Side-chain swaps in a minibinder for a DVU3141 family protein

The target is a DVU3141 family protein from Desulfovibrionaceae, possibly one domain of it.

Target sequence: MLFNDQVAALPEGSTQYFAESPFGPATIEAGALYLSGLGNECRSARVTQGTMSHRFALCKDEKGAWRFIPSVFESVSR

Starting binder, 80 residues: MSVEIFGEGIKKAKLLSLEEKENYVIVKLRVIDEDNKVHYPTLKIYIGEDGRVRKVIADDDIVKDAGIAKGTLFIILSKN

Computed backbone of the complex, before any changes:
């Protein structure tokens, strides 16, 4: 099962450690699953490696494959 | 309402304004794509009685999709 498929299948709010992820060893927190305005299934998620953390989205394309989409939201700063 | 913004071919995006109406939300963004071109898309996002996004209208093709879950608006951008 591909990494994207495994994350997309996690219960919302659950976390799982992946020893071999595309990021290396990492903990993934599965976020909300939603249906987009175009009818695409999407899921937000968070990857944590040590003290580093960032968000990404997985969205199912027309072929049923989950695609990785990085967060581009400007982070909060002072 | 919280906002999350995701994209491919995008360097960063900033939320300029969010106006909530009964049946839709108007969102204005500042988006810098990977070629350093600046976009100021305006999105009108129609929300059904079930709280789900039914339609997304934008004045810039860089806006591809949007969704809502648990008080968070998710916006998907793409350069292509």
């Amino acid at each position: 099962m591909l990494f994207n498929d495994q994350v997309a299948a996690l219960p919302e709010g659950s976390t799982q450690y992946f020893a071999e992820s595309p990021f290396g060893p990492a903990t993934i927190e599965a976020g909300a699953l939603y249906l987009s305005g175009l009818g695409n299934e999407c899921r937000s998620a968070r990857v944590t490696q040590g003290t580093m953390s960032h968000r990404f989205a997985l969205c199912k394309d027309e072929k049923g494959a989950w695609r990785f989409i990085p967060s581009v939201f400007e982070s909060v700063s002072r | 309402m919280s906002v999350e913004i995701f994209g491919e071919g995008i360097k960063k995006a900033k939320l300029l304004s969010l106006e909530e109406k009964e049946n839709y939300v108007i969102v204005k963004l500042r988006v810098i794509d990977e070629d350093n071109k600046v976009h100021y898309p305006t999105l009108k996002i129609y929300i059904g009685e079930d709280g789900r996004v039914r339609k997304v209208i934008a004045d810039d093709d860089i806006v591809k999709d949007a969704g809502i879950a648990k008080g968070t608006l998710f916006i998907i951008l793409s350069k292509n």

The site includes the target's Tyr34 to Asn40 stretch, strand residues Arg55 to Ala57, and a segment from Ile69 to Glu74 that pairs with the binder's first two strands. All structures and binding effects here are computed, not measured. Each candidate is built on the current lead, initially the starting binder.

1. The first candidate is I5F+K14N+D65E. The binder's Ile5 pairs with the backbone of target Val72 and Phe73, Lys14 grazes target Glu74, and Asp65 hydrogen-bonds to target Ser36, Asn40 and the Gly37–Leu38 backbone. These swaps presumably make the binder far inferior to the current lead. No reliable complex emerges. Glutamate may overreach the polar loop that aspartate fits, though any of the swaps could be responsible.

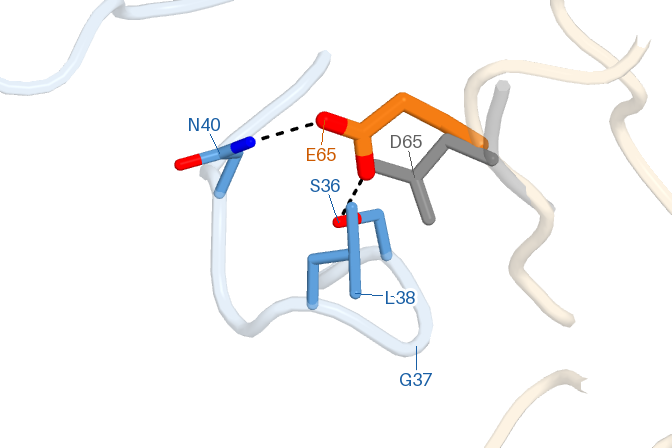
D65E beside target Ser36, Gly37, Leu38 and Asn40, with the old side chain gray, the new one orange and target residues blue. Dashes in these pictures mark polar contacts in a single prediction; only those that persist from model to model count as bonds in the text.

2. K11M+D65V+F74Y alters binder Lys11, which brushes target Val72, along with Asp65 and strand 8's Phe74, which rests on target Tyr34 and Ser44. Together, the swaps appear in the model to disfavor binding strongly. The pose becomes uncertain, plausibly because valine cannot accept aspartate's hydrogen bonds.

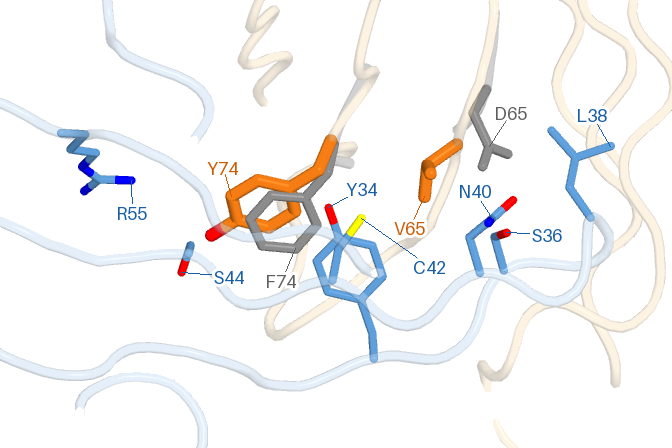
D65V and F74Y near target Tyr34, Ser36, Asn40 and Ser44.

3. K12I+D65Q replaces binder Lys12, in light contact with target Val72, and the hydrogen-bonding Asp65. With these in place, predicted binding falls steeply, and the binder cannot be placed reliably. Glutamine is polar, but its extra length may misplace the amide.

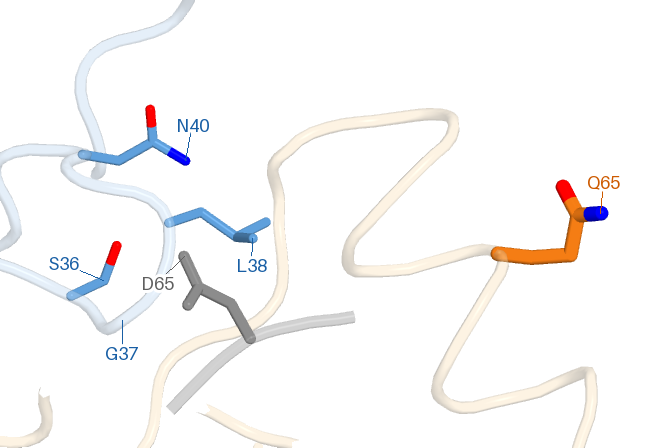
D65Q, laid onto the earlier pose, with target Ser36, Gly37, Leu38 and Asn40.

4. G7I+A13K+D65T changes Asp65 and two binder residues that bond backbone to backbone with the target: Gly7 with Pro70, and Ala13 with Val72 and Glu74. If these are introduced, binding is expected to weaken greatly. No dependable pose results. Larger side chains may crowd the paired strands, and threonine may fall short of the loop.

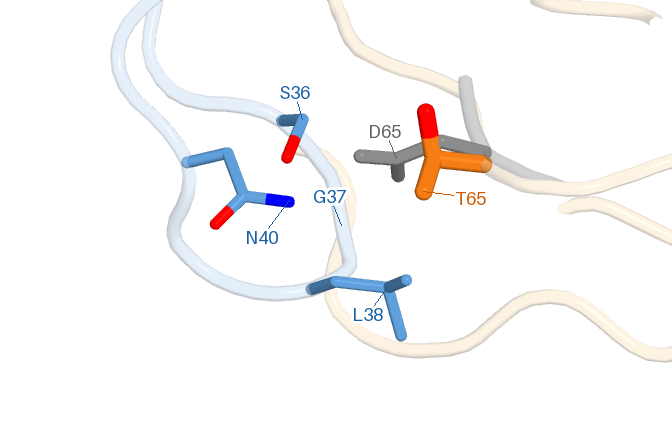
D65T, laid onto the earlier pose, with target Ser36, Gly37, Leu38 and Asn40.

5. I5R+K70E replaces binder Ile5, which lies against target Phe73, and loop residue Lys70, salt-bridged to target Glu12. The predicted consequence is weakened binding, with an uncertain pose. Arginine puts charge at a hydrophobic contact and glutamate would face another acid, but their effects cannot be separated.

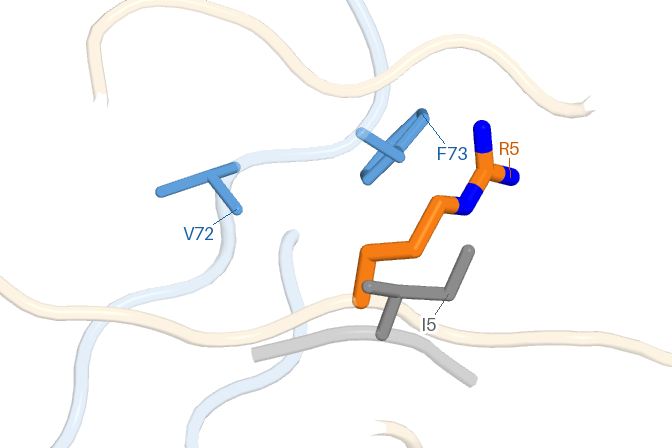
I5R beside target Val72 and Phe73.

6. I5W+F6K+K70Y varies the same two positions plus binder Phe6, which nestles among target Arg55 to Ala57 and Ile69 to Ser71. For target binding, this candidate is presumably far inferior to the current lead. The model settles on no pose. Lysine probably fills that largely nonpolar patch poorly, and tryptophan may be too bulky.

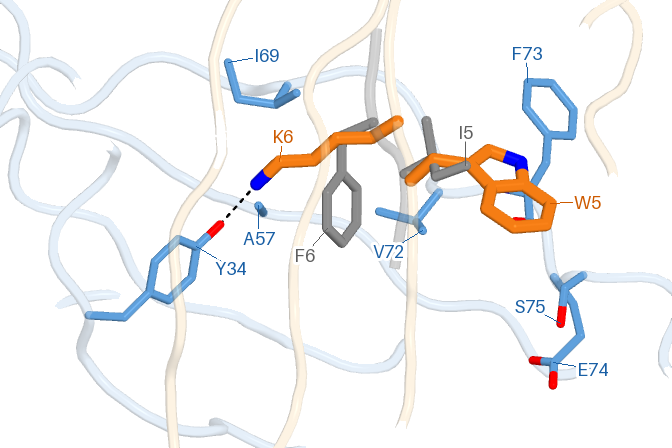
F6K and I5W near target Ala57, Ile69, Val72 and Phe73.

7. I10M+A13K+V53D changes the binder's backbone-paired Ala13 and its loop residues Ile10 and Val53, which touch target Val72 and Gly37, respectively. As a set, these appear to disfavor modelled binding heavily. The placement is again unreliable. Lysine may obstruct strand pairing, or aspartate may be costly to bury against the target's loop.

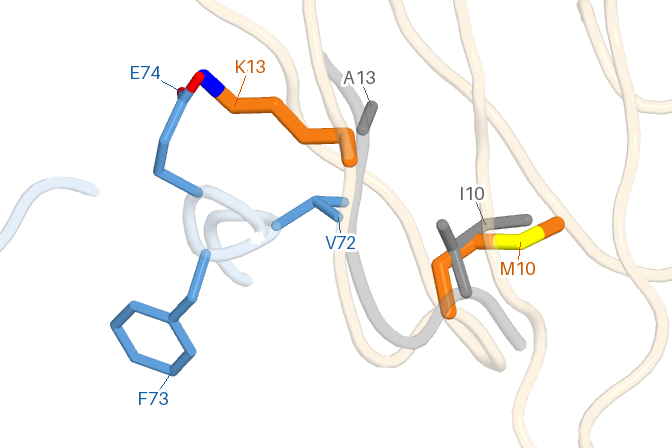
A13K and I10M beside target Val72, Phe73 and Glu74.

8. K55E+K70D+G71D replaces binder Lys70, the partner of target Glu12, and binder Lys55 and Gly71, which make no lasting contact. With these in place, predicted binding stays about level, and the current lead is kept. Binder Asp70 now sits near the like-charged target Glu12, and binder Ala69 leaves target Tyr34. The salt bridge therefore seems dispensable.

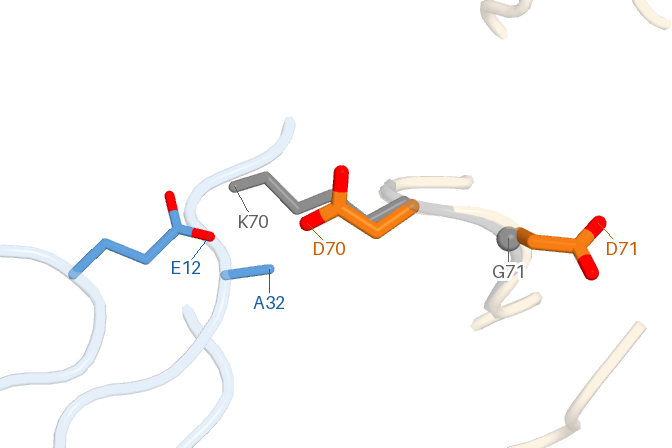
K70D and G71D near target Glu12 and Ala32.

9. I5F+K12L alters binder Ile5, against target Phe73, and Lys12, at the edge of target Val72. If these are introduced, binding is expected to weaken. Phe5 leans on target Val72 instead and loses the backbone bond to Phe73, while Leu12 makes only glancing contacts. Binder Ala13 loses its bond to Val72 and Leu15 leaves Phe73, suggesting that the ring disturbs strand pairing.

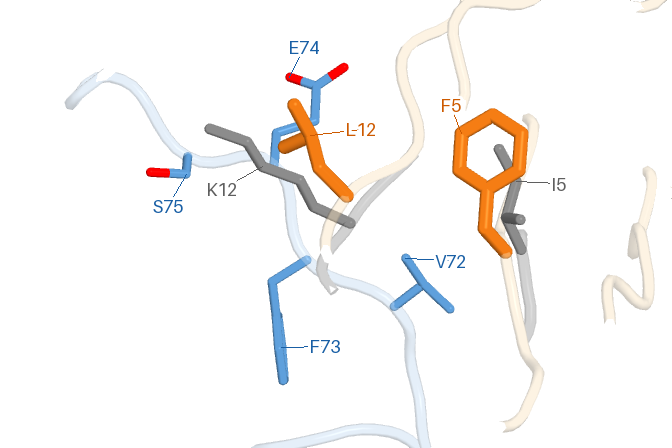
I5F and K12L beside target Val72, Phe73, Glu74 and Ser75.

10. I5V+F74Y trims binder Ile5, beside target Phe73, and adds a hydroxyl to binder Phe74, on target Tyr34 and Ser44. The computed consequence is strengthened binding, and this becomes the current lead. Both positions keep their packing, although Val5 lacks the backbone bond to Phe73. Binder Val3 now reaches target Phe73, and binder Ile76 meets target Ile69. This added packing may explain the gain.

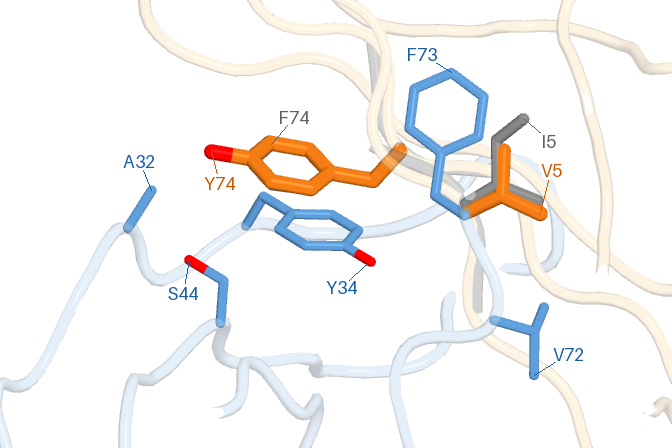
I5V and F74Y with target Tyr34, Ser44, Val72 and Phe73.

11. V5I+K12V+K64H restores isoleucine beside target Phe73 and replaces binder Lys12, which skims target Val72 and Glu74, and Lys64, which skims target Leu38. For target binding, this candidate is presumably superior, and all three swaps carry forward. Val12 packs against target Glu74, which gains a salt bridge from binder Arg30. His64 remains peripheral, and binder Val3 loses its packing. Valine's preference for strands may help organize this edge.

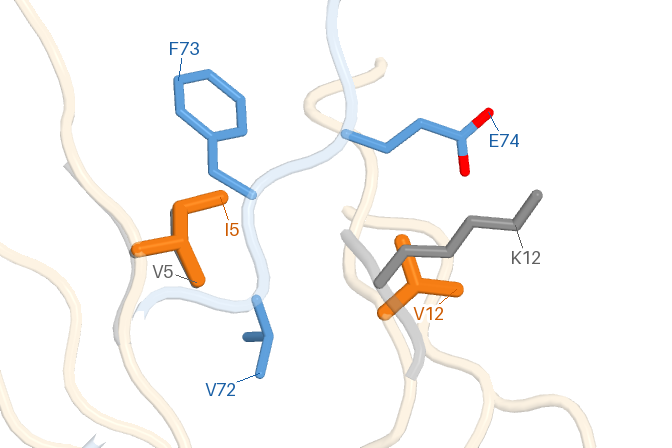
V5I and K12V beside target Val72, Phe73 and Glu74.

12. F6Y+E8M+I76T changes binder Phe6 in its broad patch, Glu8, which touches target Ile69 and salt-bridges to target Arg67, and Ile76, lightly contacting Ile69 and its surroundings. Together, these appear in the model to favor binding, giving a new current lead. Tyr6 keeps the patch except for Arg55, Met8 and Thr76 both rest on Ile69, and binder Ile5 gains a hydrogen bond with target Ser71. Better packing around Ile69 may outweigh the lost salt bridge.

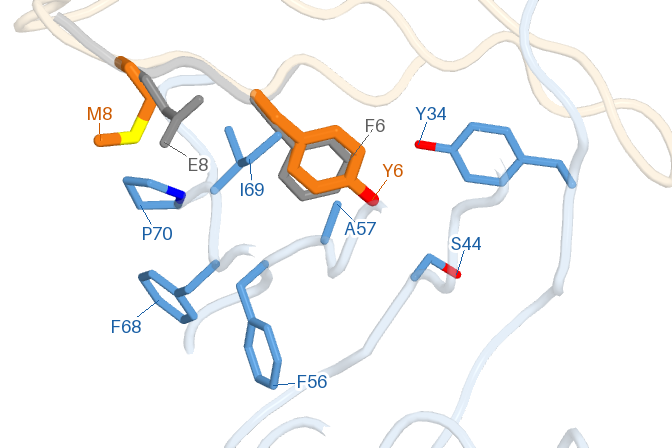
F6Y and E8M with target Phe56, Ala57, Ile69 and Pro70.

13. Y6M+A13D+D65S replaces the binder's ring against target Phe56 and Ala57, its backbone-paired Ala13 and its loop-binding Asp65. With these in place, predicted binding falls sharply, leaving no trustworthy pose. Methionine lacks a flat face, the new aspartate could repel target Glu74, and serine may be too short.

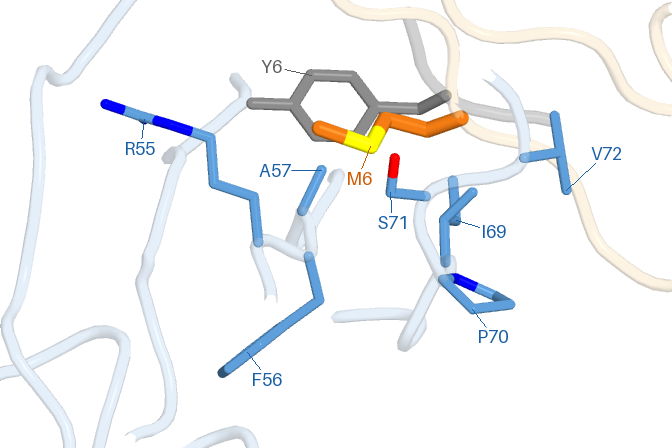
Y6M among target Arg55, Phe56, Ala57, Ile69, Pro70 and Ser71.

14. M8F+R30Y+K70Y puts rings at binder Met8, on target Ile69, and at Arg30 and Lys70, salt-bridged to target Glu74 and Glu12, respectively. If these are introduced, binding is expected to weaken substantially. Phe8 spreads over target Phe68 to Pro70, and Tyr70 touches target Ala32 and hydrogen-bonds to Glu12, but Tyr30 holds no steady contact. Since the Glu12 bridge seemed dispensable, losing the one to Glu74 is the likelier cost.

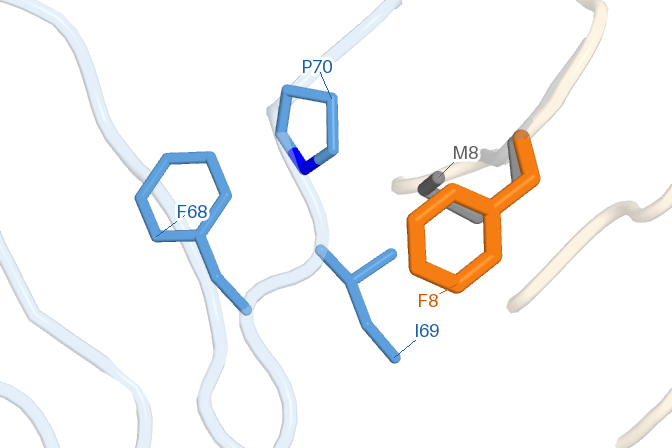
M8F beside target Phe68, Ile69 and Pro70.

15. V3L+K11Y+D65N changes binder Val3 and Lys11, which graze target Phe73 and Val72, respectively, and turns Asp65 into its amide. The predicted consequence is weakened binding. Asn65 keeps the hydrogen bonds, Leu3 packs against Phe73 and Tyr11 stays marginal, while binder Arg52 leaves target Leu35. These contacts explain little of the decline, but aspartate's charge may strengthen its bonds.

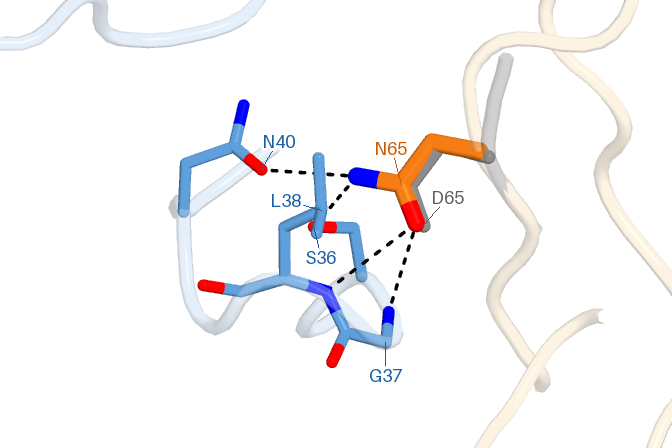
D65N with target Ser36, Gly37, Leu38 and Asn40.

16. I5G+V12N+K14Y removes the binder's Ile5 side chain from target Phe73 and replaces Val12 and Lys14, both against target Glu74. In binding terms, the result is presumably far inferior to the current lead. Gly5 keeps only its backbone bond to target Val72, and Asn12 and Tyr14 scarcely reach the target. Glu74 also loses binder Ala13 and Arg30, and Phe73 loses binder Leu15. Glycine and asparagine, both poor strand formers, may loosen this region.

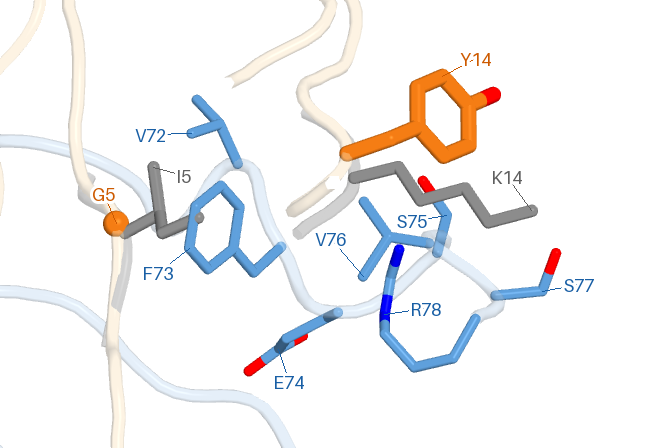
I5G and K14Y along the target segment from Val72 to Arg78.

17. Y6F+Y74I removes the hydroxyl from binder Tyr6, in the patch around target Ala57, and the ring from binder Tyr74, on target Tyr34 and Ser44. Together, these appear to disfavor computed binding, so the current lead stands. Phe6 regains target Arg55 and binder Ala69 returns to Tyr34, but Ile74 misses Ser44 and binder Ile5 loses its bond with target Ser71. Either the smaller side chain or the missing hydroxyl could account for the loss.

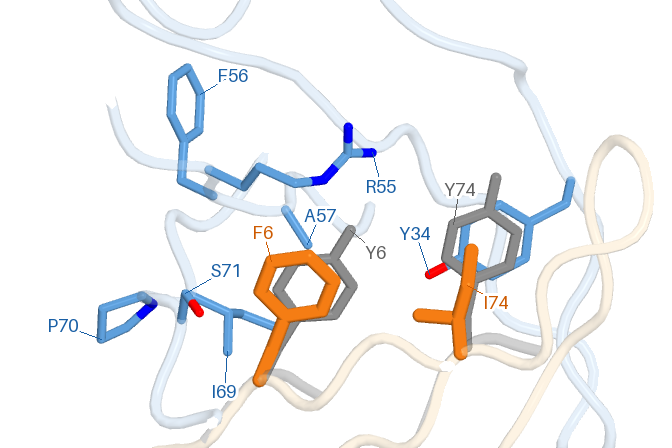
Y6F and Y74I with target Tyr34, Arg55, Phe56, Ala57 and Ile69.

The best design is candidate 12, which carries F6Y+E8M+K12V+K64H+F74Y+I76T relative to the start. It is predicted to bind far better, with a confidently modelled interface.

Final sequence: MSVEIYGMGIKVAKLLSLEEKENYVIVKLRVIDEDNKVHYPTLKIYIGEDGRVRKVIADDDIVHDAGIAKGTLYITLSKN

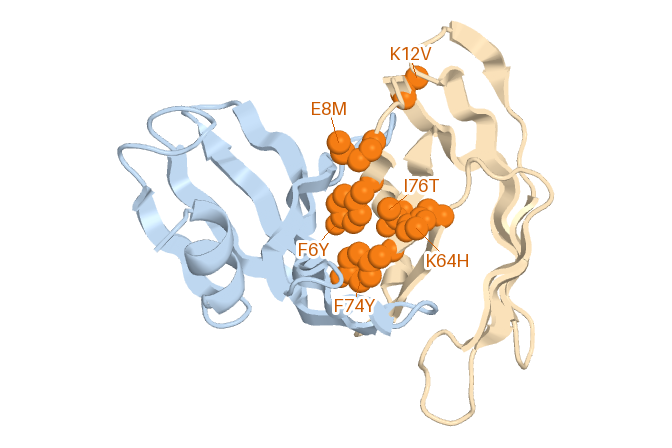
The final complex, with the target pale blue, the binder pale orange and side chains that differ from the start as orange spheres.

The predictions favor a binder that pairs its strands with the target's Pro70 to Glu74 segment, using isoleucine or valine at binder position 5 and keeping Gly7 and Ala13 small. They favor aromatic rings at binder positions 6 and 74, tyrosine in the best design, and aspartate at 65 for the target's Ser36 to Asn40 stretch. Binder Met8 and Thr76 suit target Ile69, while binder Val12, Lys14 and Arg30 surround target Glu74.

Because the swaps came in groups, these preferences are inferences. Candidates fare worse in the predictions with a ring, a charge or glycine at binder position 5, a charge at 13, a nonaromatic residue at 6 or 74, or no arginine at 30. Every replacement of Asp65 accompanies a predicted loss, and only asparagine retains a defined pose. The salt bridges to target Glu12 and Arg67 appear less important than this backbone pairing and close side-chain fit.